# Nanobody variants against a Paenibacillus serine kinase

Target, a serine kinase from Paenibacillus (possibly a single domain of it): MVNHKVTVLNQMGLHTRPVKEIVKTAGGFRSEILIKRETKTANAKSFVSTIALGAARGTELLLTAEGEDEEQALREIVELFENKFGED

Starting nanobody, numbered sequentially along the chain: EVQLVESGGGLVQAGGSLRLFCAASGFTSSAGYMAWLRQAPGKRREWVALILYTGDTDYADSVKDRFTISRDNAKNTVSLQMNSLKPEDTAIYFCAREDGEYFLLWGQGTQVTVSS

All structures and binding effects here are computed rather than measured, and they may be mistaken.

## The CDR1 and CDR2 side of the interface

The first variant carries T57Q in CDR2, and the modelled interface is about as good as before. The binder's Thr57 only grazes the target's Lys20, and glutamine does the same, so the longer polar side chain seems to find nothing new to hold. The starting design remains the reference, the best design so far and the base for each new variant.

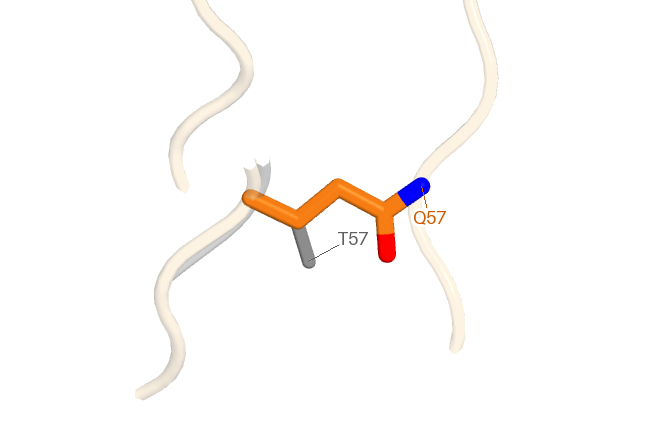
Close-up of T57Q, with the old side chain in gray and the new one in orange; target residues, blue in these views, are too distant to be drawn here. Dashes in these pictures mark polar contacts in a single prediction; some don't hold up in repeat predictions, and the text doesn't count them.

Y33N, in CDR1, is computed to be roughly neutral. The binder's Tyr33 rests against the target's Val23 and Phe47 and hydrogen-bonds to the backbone of Lys45. Asparagine gives up all of this and touches the target's Val48 instead, with the nanobody in a different pose. The tie therefore compares two binding arrangements and does not show that the ring is dispensable in the original one. Tyr33 stays.

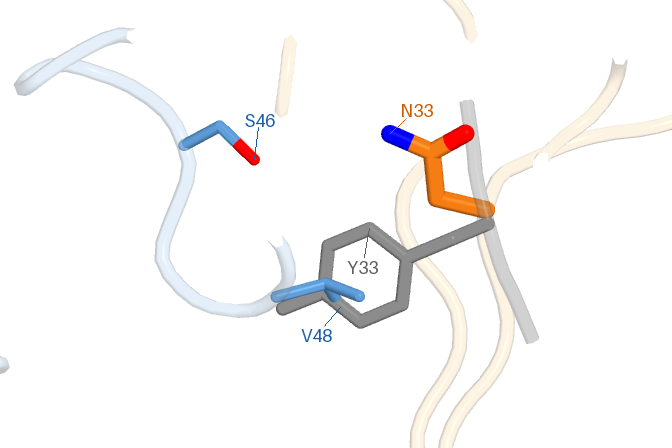
Y33N with target residues Ser46 and Val48, the old binder laid onto the new pose.

With L50Y in CDR2, the modelled interface deteriorates sharply. The binder's Leu50 lies against the target's Lys24, whose long hydrocarbon stem can suit a nonpolar neighbor. The tyrosine variant cannot be placed reliably on the target, perhaps because the ring is too bulky for this spot.

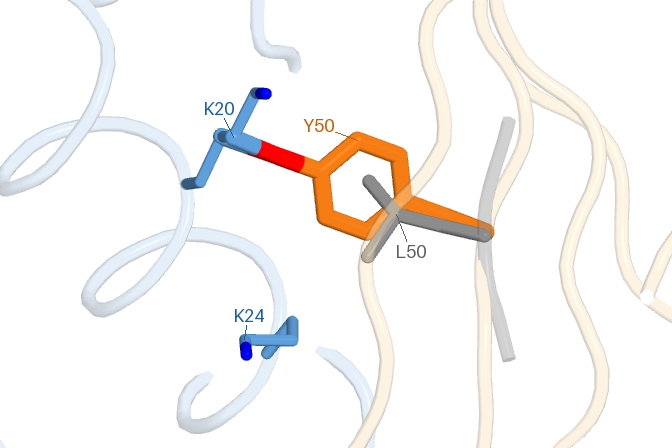
L50Y with target residues Lys20 and Lys24.

L50Q is also predicted to destabilize the complex greatly. No dependable pose emerges to replace the one in which leucine meets the target's Lys24. Glutamine is much closer to leucine in size, so bulk alone is an unlikely explanation for both results; the site may need a compact, nonpolar side chain. Leu50 is kept.

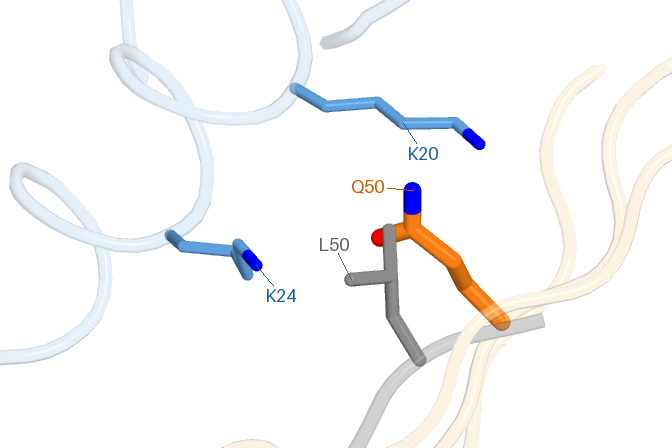
L50Q with target residues Lys20 and Lys24.

The CDR2 mutation D58Q is computed to be unfavorable. The binder's Asp58 lies against the target's Lys24 and forms a salt bridge with it, although it also sits near the like-charged Glu21. Glutamine removes the charge, and the pose becomes uncertain. The attraction to lysine probably outweighs any repulsion from glutamate, and Asp58 stays.

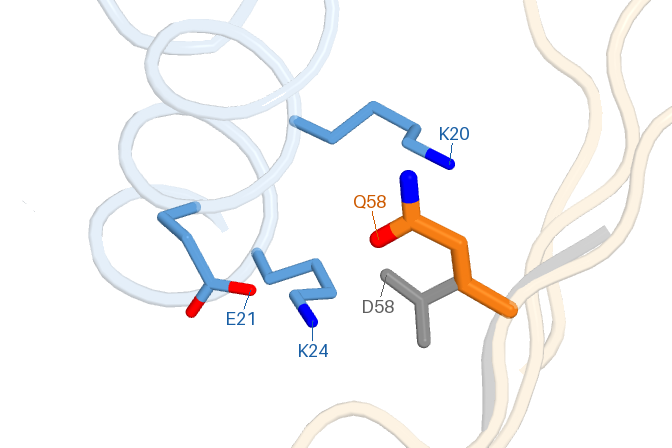
D58Q laid onto the earlier design's pose, with target residues Lys20, Glu21 and Lys24.

## CDR3 and the target's Asn43 to Ser49 segment

The modelled interface deteriorates with E98V. The binder's Glu98 hydrogen-bonds to the target's Ser46 and to the backbone of Phe47 and Val48, while lying against Ser46 and Phe47. These backbone groups sit at the start of a helix, where exposed amides generally welcome a carboxylate. Valine's side chain cannot accept hydrogen bonds, and the variant has no well-defined placement.

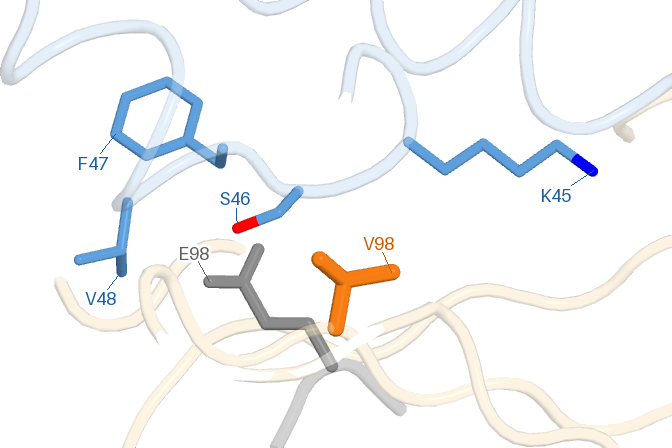
E98V laid onto the earlier design's pose, with target residues Lys45, Ser46, Phe47 and Val48.

E98N is likewise predicted to destabilize the complex. Asparagine can form hydrogen bonds, but it is shorter and uncharged, and again the pose is unresolved. Polarity alone appears insufficient; the site probably needs glutamate's reach, its charge or both. Glu98 is retained.

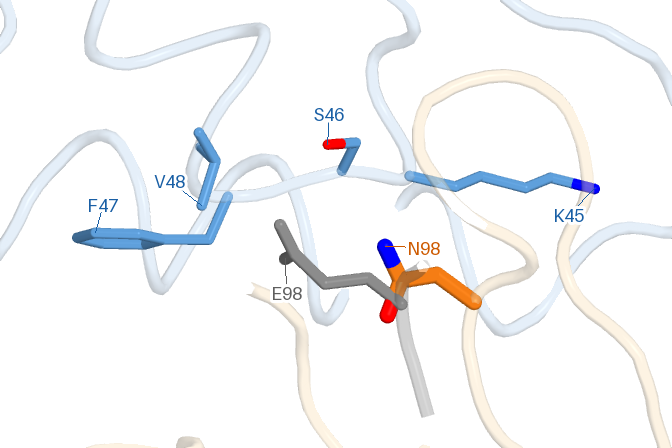
E98N with target residues Lys45, Ser46, Phe47 and Val48.

G100D improves the modelled interface. Neither Gly100 nor the aspartate replacing it makes a lasting contact with the target, so the contacts do not explain the gain. One possibility is that replacing a flexible glycine restrains CDR3. This variant becomes the reference.

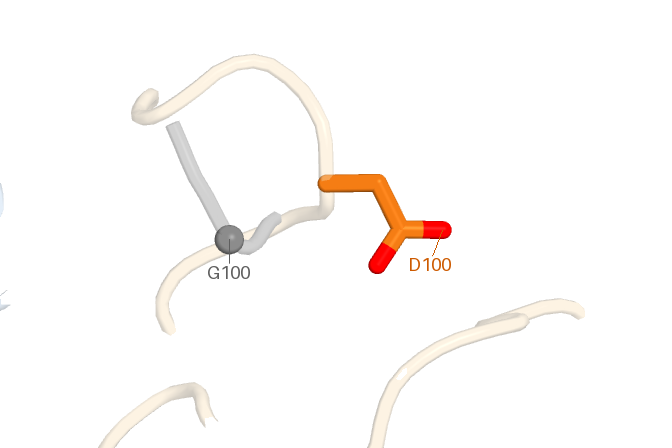
G100D, with no target residue near enough to be drawn.

Adding F103Q is computed to be strongly favorable. Both the binder's Phe103 and the new glutamine merely brush the target's Asn43, and elsewhere the binder's Leu52 loses contact with the target's Lys20. None of this accounts for so large a gain, though a polar side chain may suit the loop better than a little-used aromatic ring. The reference now carries G100D and F103Q.

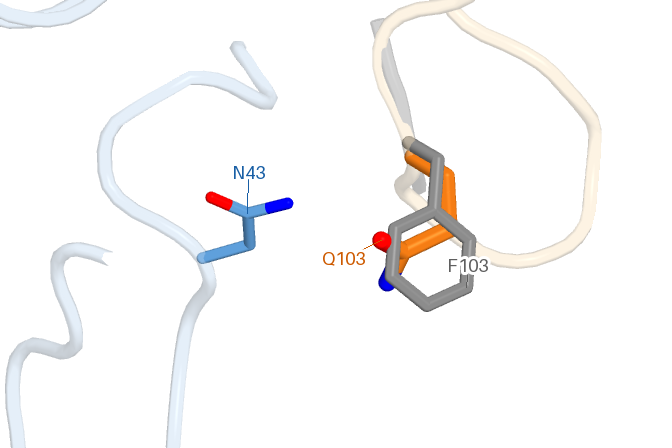
F103Q with target residue Asn43.

Y102T is predicted to destabilize the complex. The binder's Tyr102 makes a backbone hydrogen bond to the target's Asn43 and lies against Val48 and Ser49. Threonine keeps the hydrogen bond and the Ser49 contact but no longer reaches Val48. The large ring probably contributes by covering that nonpolar side chain, and it is kept.

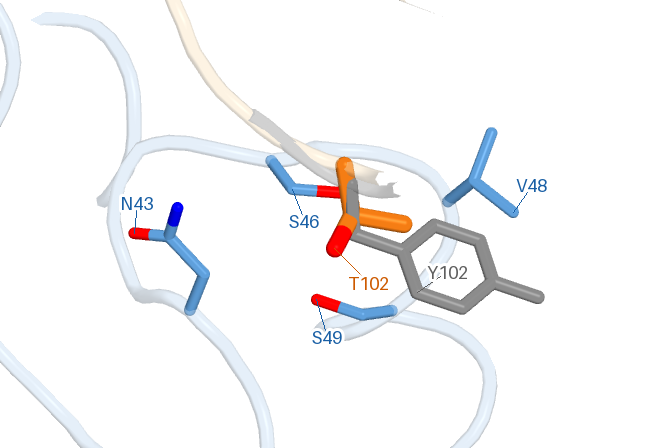
Y102T with target residues Asn43, Ser46, Val48 and Ser49.

For L104M, the computed effect is unfavorable. Methionine lies against the target's Lys45 just as the binder's Leu104 does, but the binder's Glu98 no longer nestles against the target's Phe47. The branched, less flexible leucine may hold the loop in a better position, which a similarly nonpolar residue need not do. Leu104 stays.

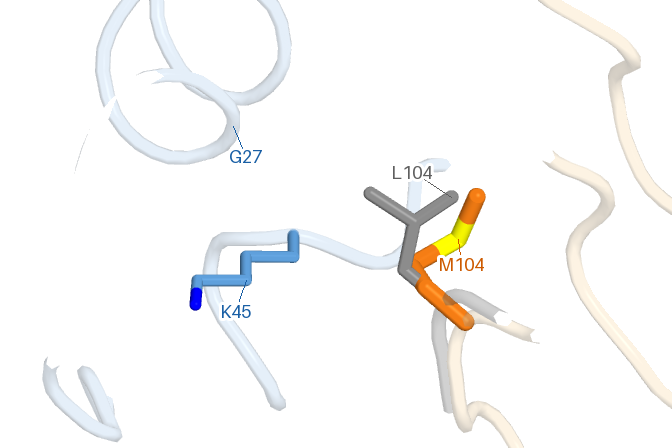
L104M with target residues Gly27 and Lys45.

## CDR1 and CDR2 around the target's Lys20, Lys24 and Phe47

With M34W in CDR1, the modelled interface improves. Neither methionine nor tryptophan has a persistent contact with the target. Elsewhere, the binder's Leu52 regains its contact with the target's Lys20, while the binder's Asp58 loses its close packing with Lys24 but keeps the salt bridge. The effect is presumably indirect, with the larger side chain adjusting how the loops sit. M34W joins G100D and F103Q in the reference.

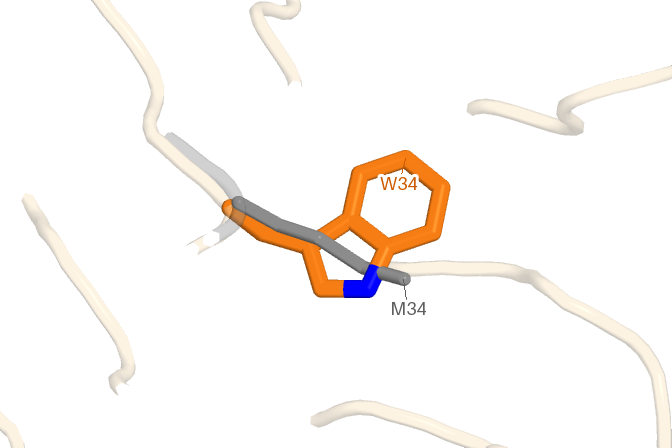
M34W, with no target residue close enough to be drawn.

On this reference, D58Q is predicted to destabilize the complex severely. The binder's Asp58 here forms salt bridges with both Lys20 and Lys24 of the target, still close to Glu21. With glutamine, no reliable pose is found. The penalty is larger than it was in the starting design, plausibly because the charge now serves two lysines.

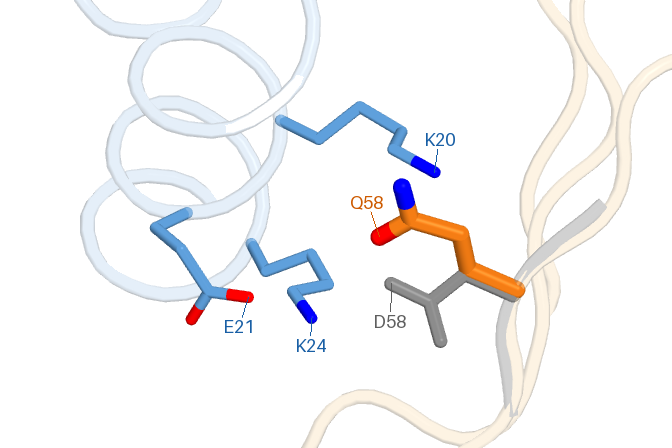
D58Q laid onto the earlier design's pose, shown with target residues Lys20, Glu21 and Lys24.

D58S, too, is computed to be highly unfavorable. Serine is small and polar but cannot form either salt bridge, and the nanobody's position is again uncertain. Since both a longer and a shorter neutral residue fare poorly, the negative charge is the likely requirement. Asp58 remains.

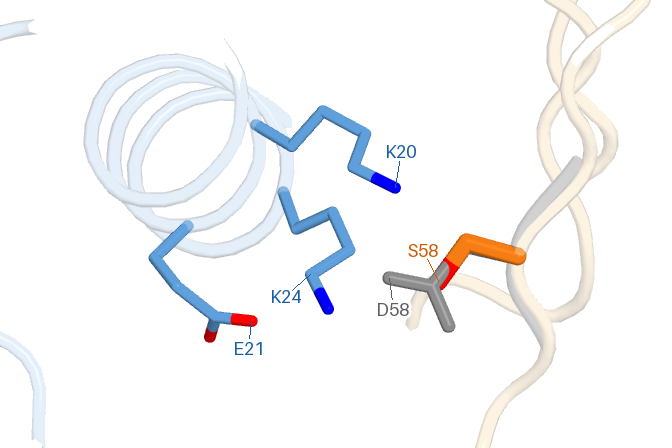
D58S laid onto the earlier design's pose, with target residues Lys20, Glu21 and Lys24.

The modelled interface deteriorates greatly with L52V in CDR2. Like the binder's Leu52, valine touches the target's Lys20 and Phe47, but the salt bridge from the binder's Asp58 to Lys20 disappears. Leucine's extra length may help position that lysine or the loop beside it. Keeping the same partners does not guarantee the same fit.

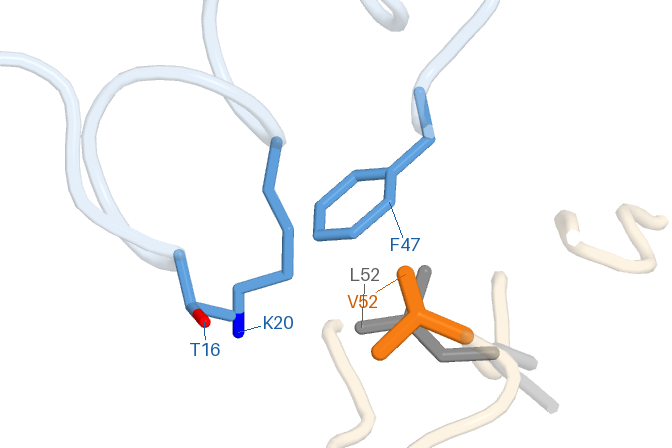
L52V with target residues Thr16, Lys20 and Phe47.

Repeating L50Y on the current reference is again predicted to be strongly destabilizing. The binder's Leu50 still lies against the target's Lys24, and tyrosine again leaves the pose undetermined. The three adopted mutations do not appear to have made room for a ring, so leucine stays.

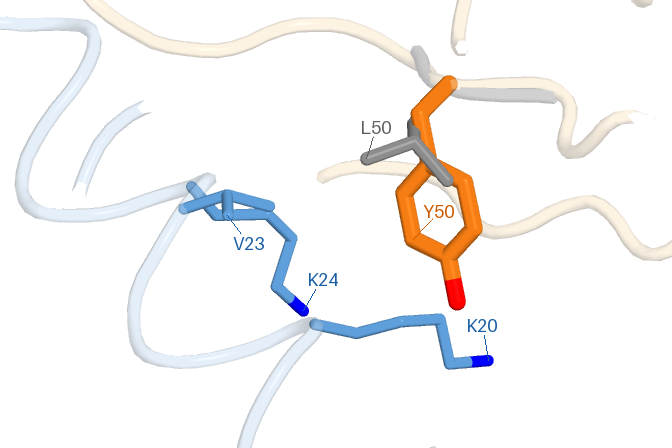
L50Y laid onto the earlier design's pose, with target residues Lys20, Val23 and Lys24.

L52Y is computed to be very unfavorable. An aromatic ring could in principle pair with the target's Phe47 or Lys20, both of which the binder's Leu52 touches, yet no trustworthy placement results. Together with the valine variant, this suggests a closely fitted site where tyrosine is too large and valine too short. Leu52 is kept.

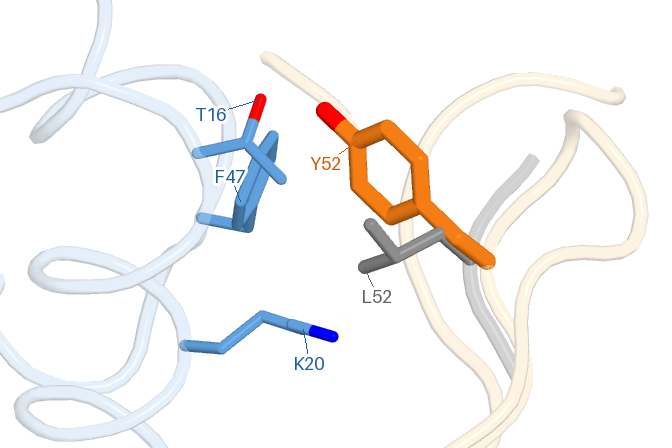
L52Y laid onto the earlier design's pose, with target residues Thr16, Lys20 and Phe47.

Y33M makes the modelled interface deteriorate sharply. The binder's Tyr33 contacts with the target's Val23, Phe47 and Lys45 backbone give way to a contact with Val48, and the pose shifts. Three salt bridges go as well: binder Asp56 to target Lys20, and binder Asp58 to Lys20 and Lys24. Both substitutions at position 33 move the nanobody, suggesting that tyrosine sets this pose. Asparagine's neutral result came in the starting design, so the two outcomes are not directly comparable. Tyr33 is retained.

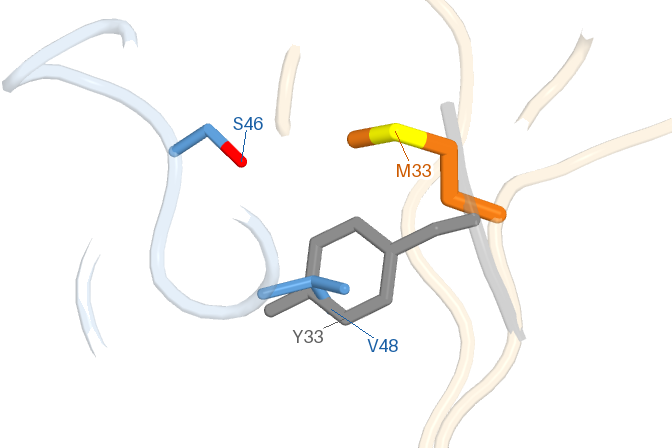
Y33M with target residues Ser46 and Val48, the old binder laid onto the new pose.

## The whole interface

The best design carries M34W, G100D and F103Q. Its modelled interface is far better than the starting one and is predicted with confidence.

Final nanobody: EVQLVESGGGLVQAGGSLRLFCAASGFTSSAGYWAWLRQAPGKRREWVALILYTGDTDYADSVKDRFTISRDNAKNTVSLQMNSLKPEDTAIYFCAREDDEYQLLWGQGTQVTVSS

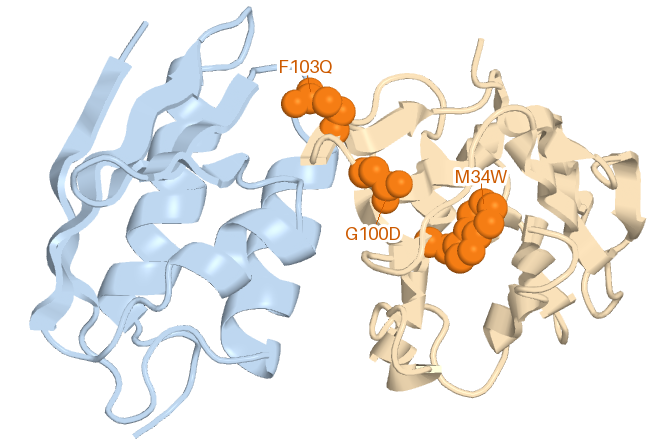
The whole final complex, with the target in pale blue, the binder in pale orange and the side chains that differ from the start as orange spheres.

Around the target's Lys20 and Lys24, the predictions favor negative charge beside well-fitted nonpolar side chains. The binder's Asp58 pairs with both lysines despite the nearby Glu21, and Asp56 pairs with Lys20. Leucine is preferred at binder position 50, against Lys24, and at 52, against Lys20 and Phe47.

Along the target's Asn43 to Ser49 segment, they favor Glu98 for hydrogen bonds to Ser46 and the following backbone, Tyr102 to cover Val48, and Leu104 against Lys45. Tyr33 appears to anchor the pose through its ring and its hydrogen bond. Other binder contacts are present but untested: Tyr53 with the target's Phe47, and in the framework, Arg44 with Glu76 and Phe29, Trp47 with Lys24, and Trp106 with Gly27.

The predictions argue against neutralizing Asp58 or Glu98, reshaping the three leucines, or removing the rings at 33 and 102. The computed gains come instead from positions with little or no target contact: tryptophan at 34, aspartate at 100 and glutamine at 103.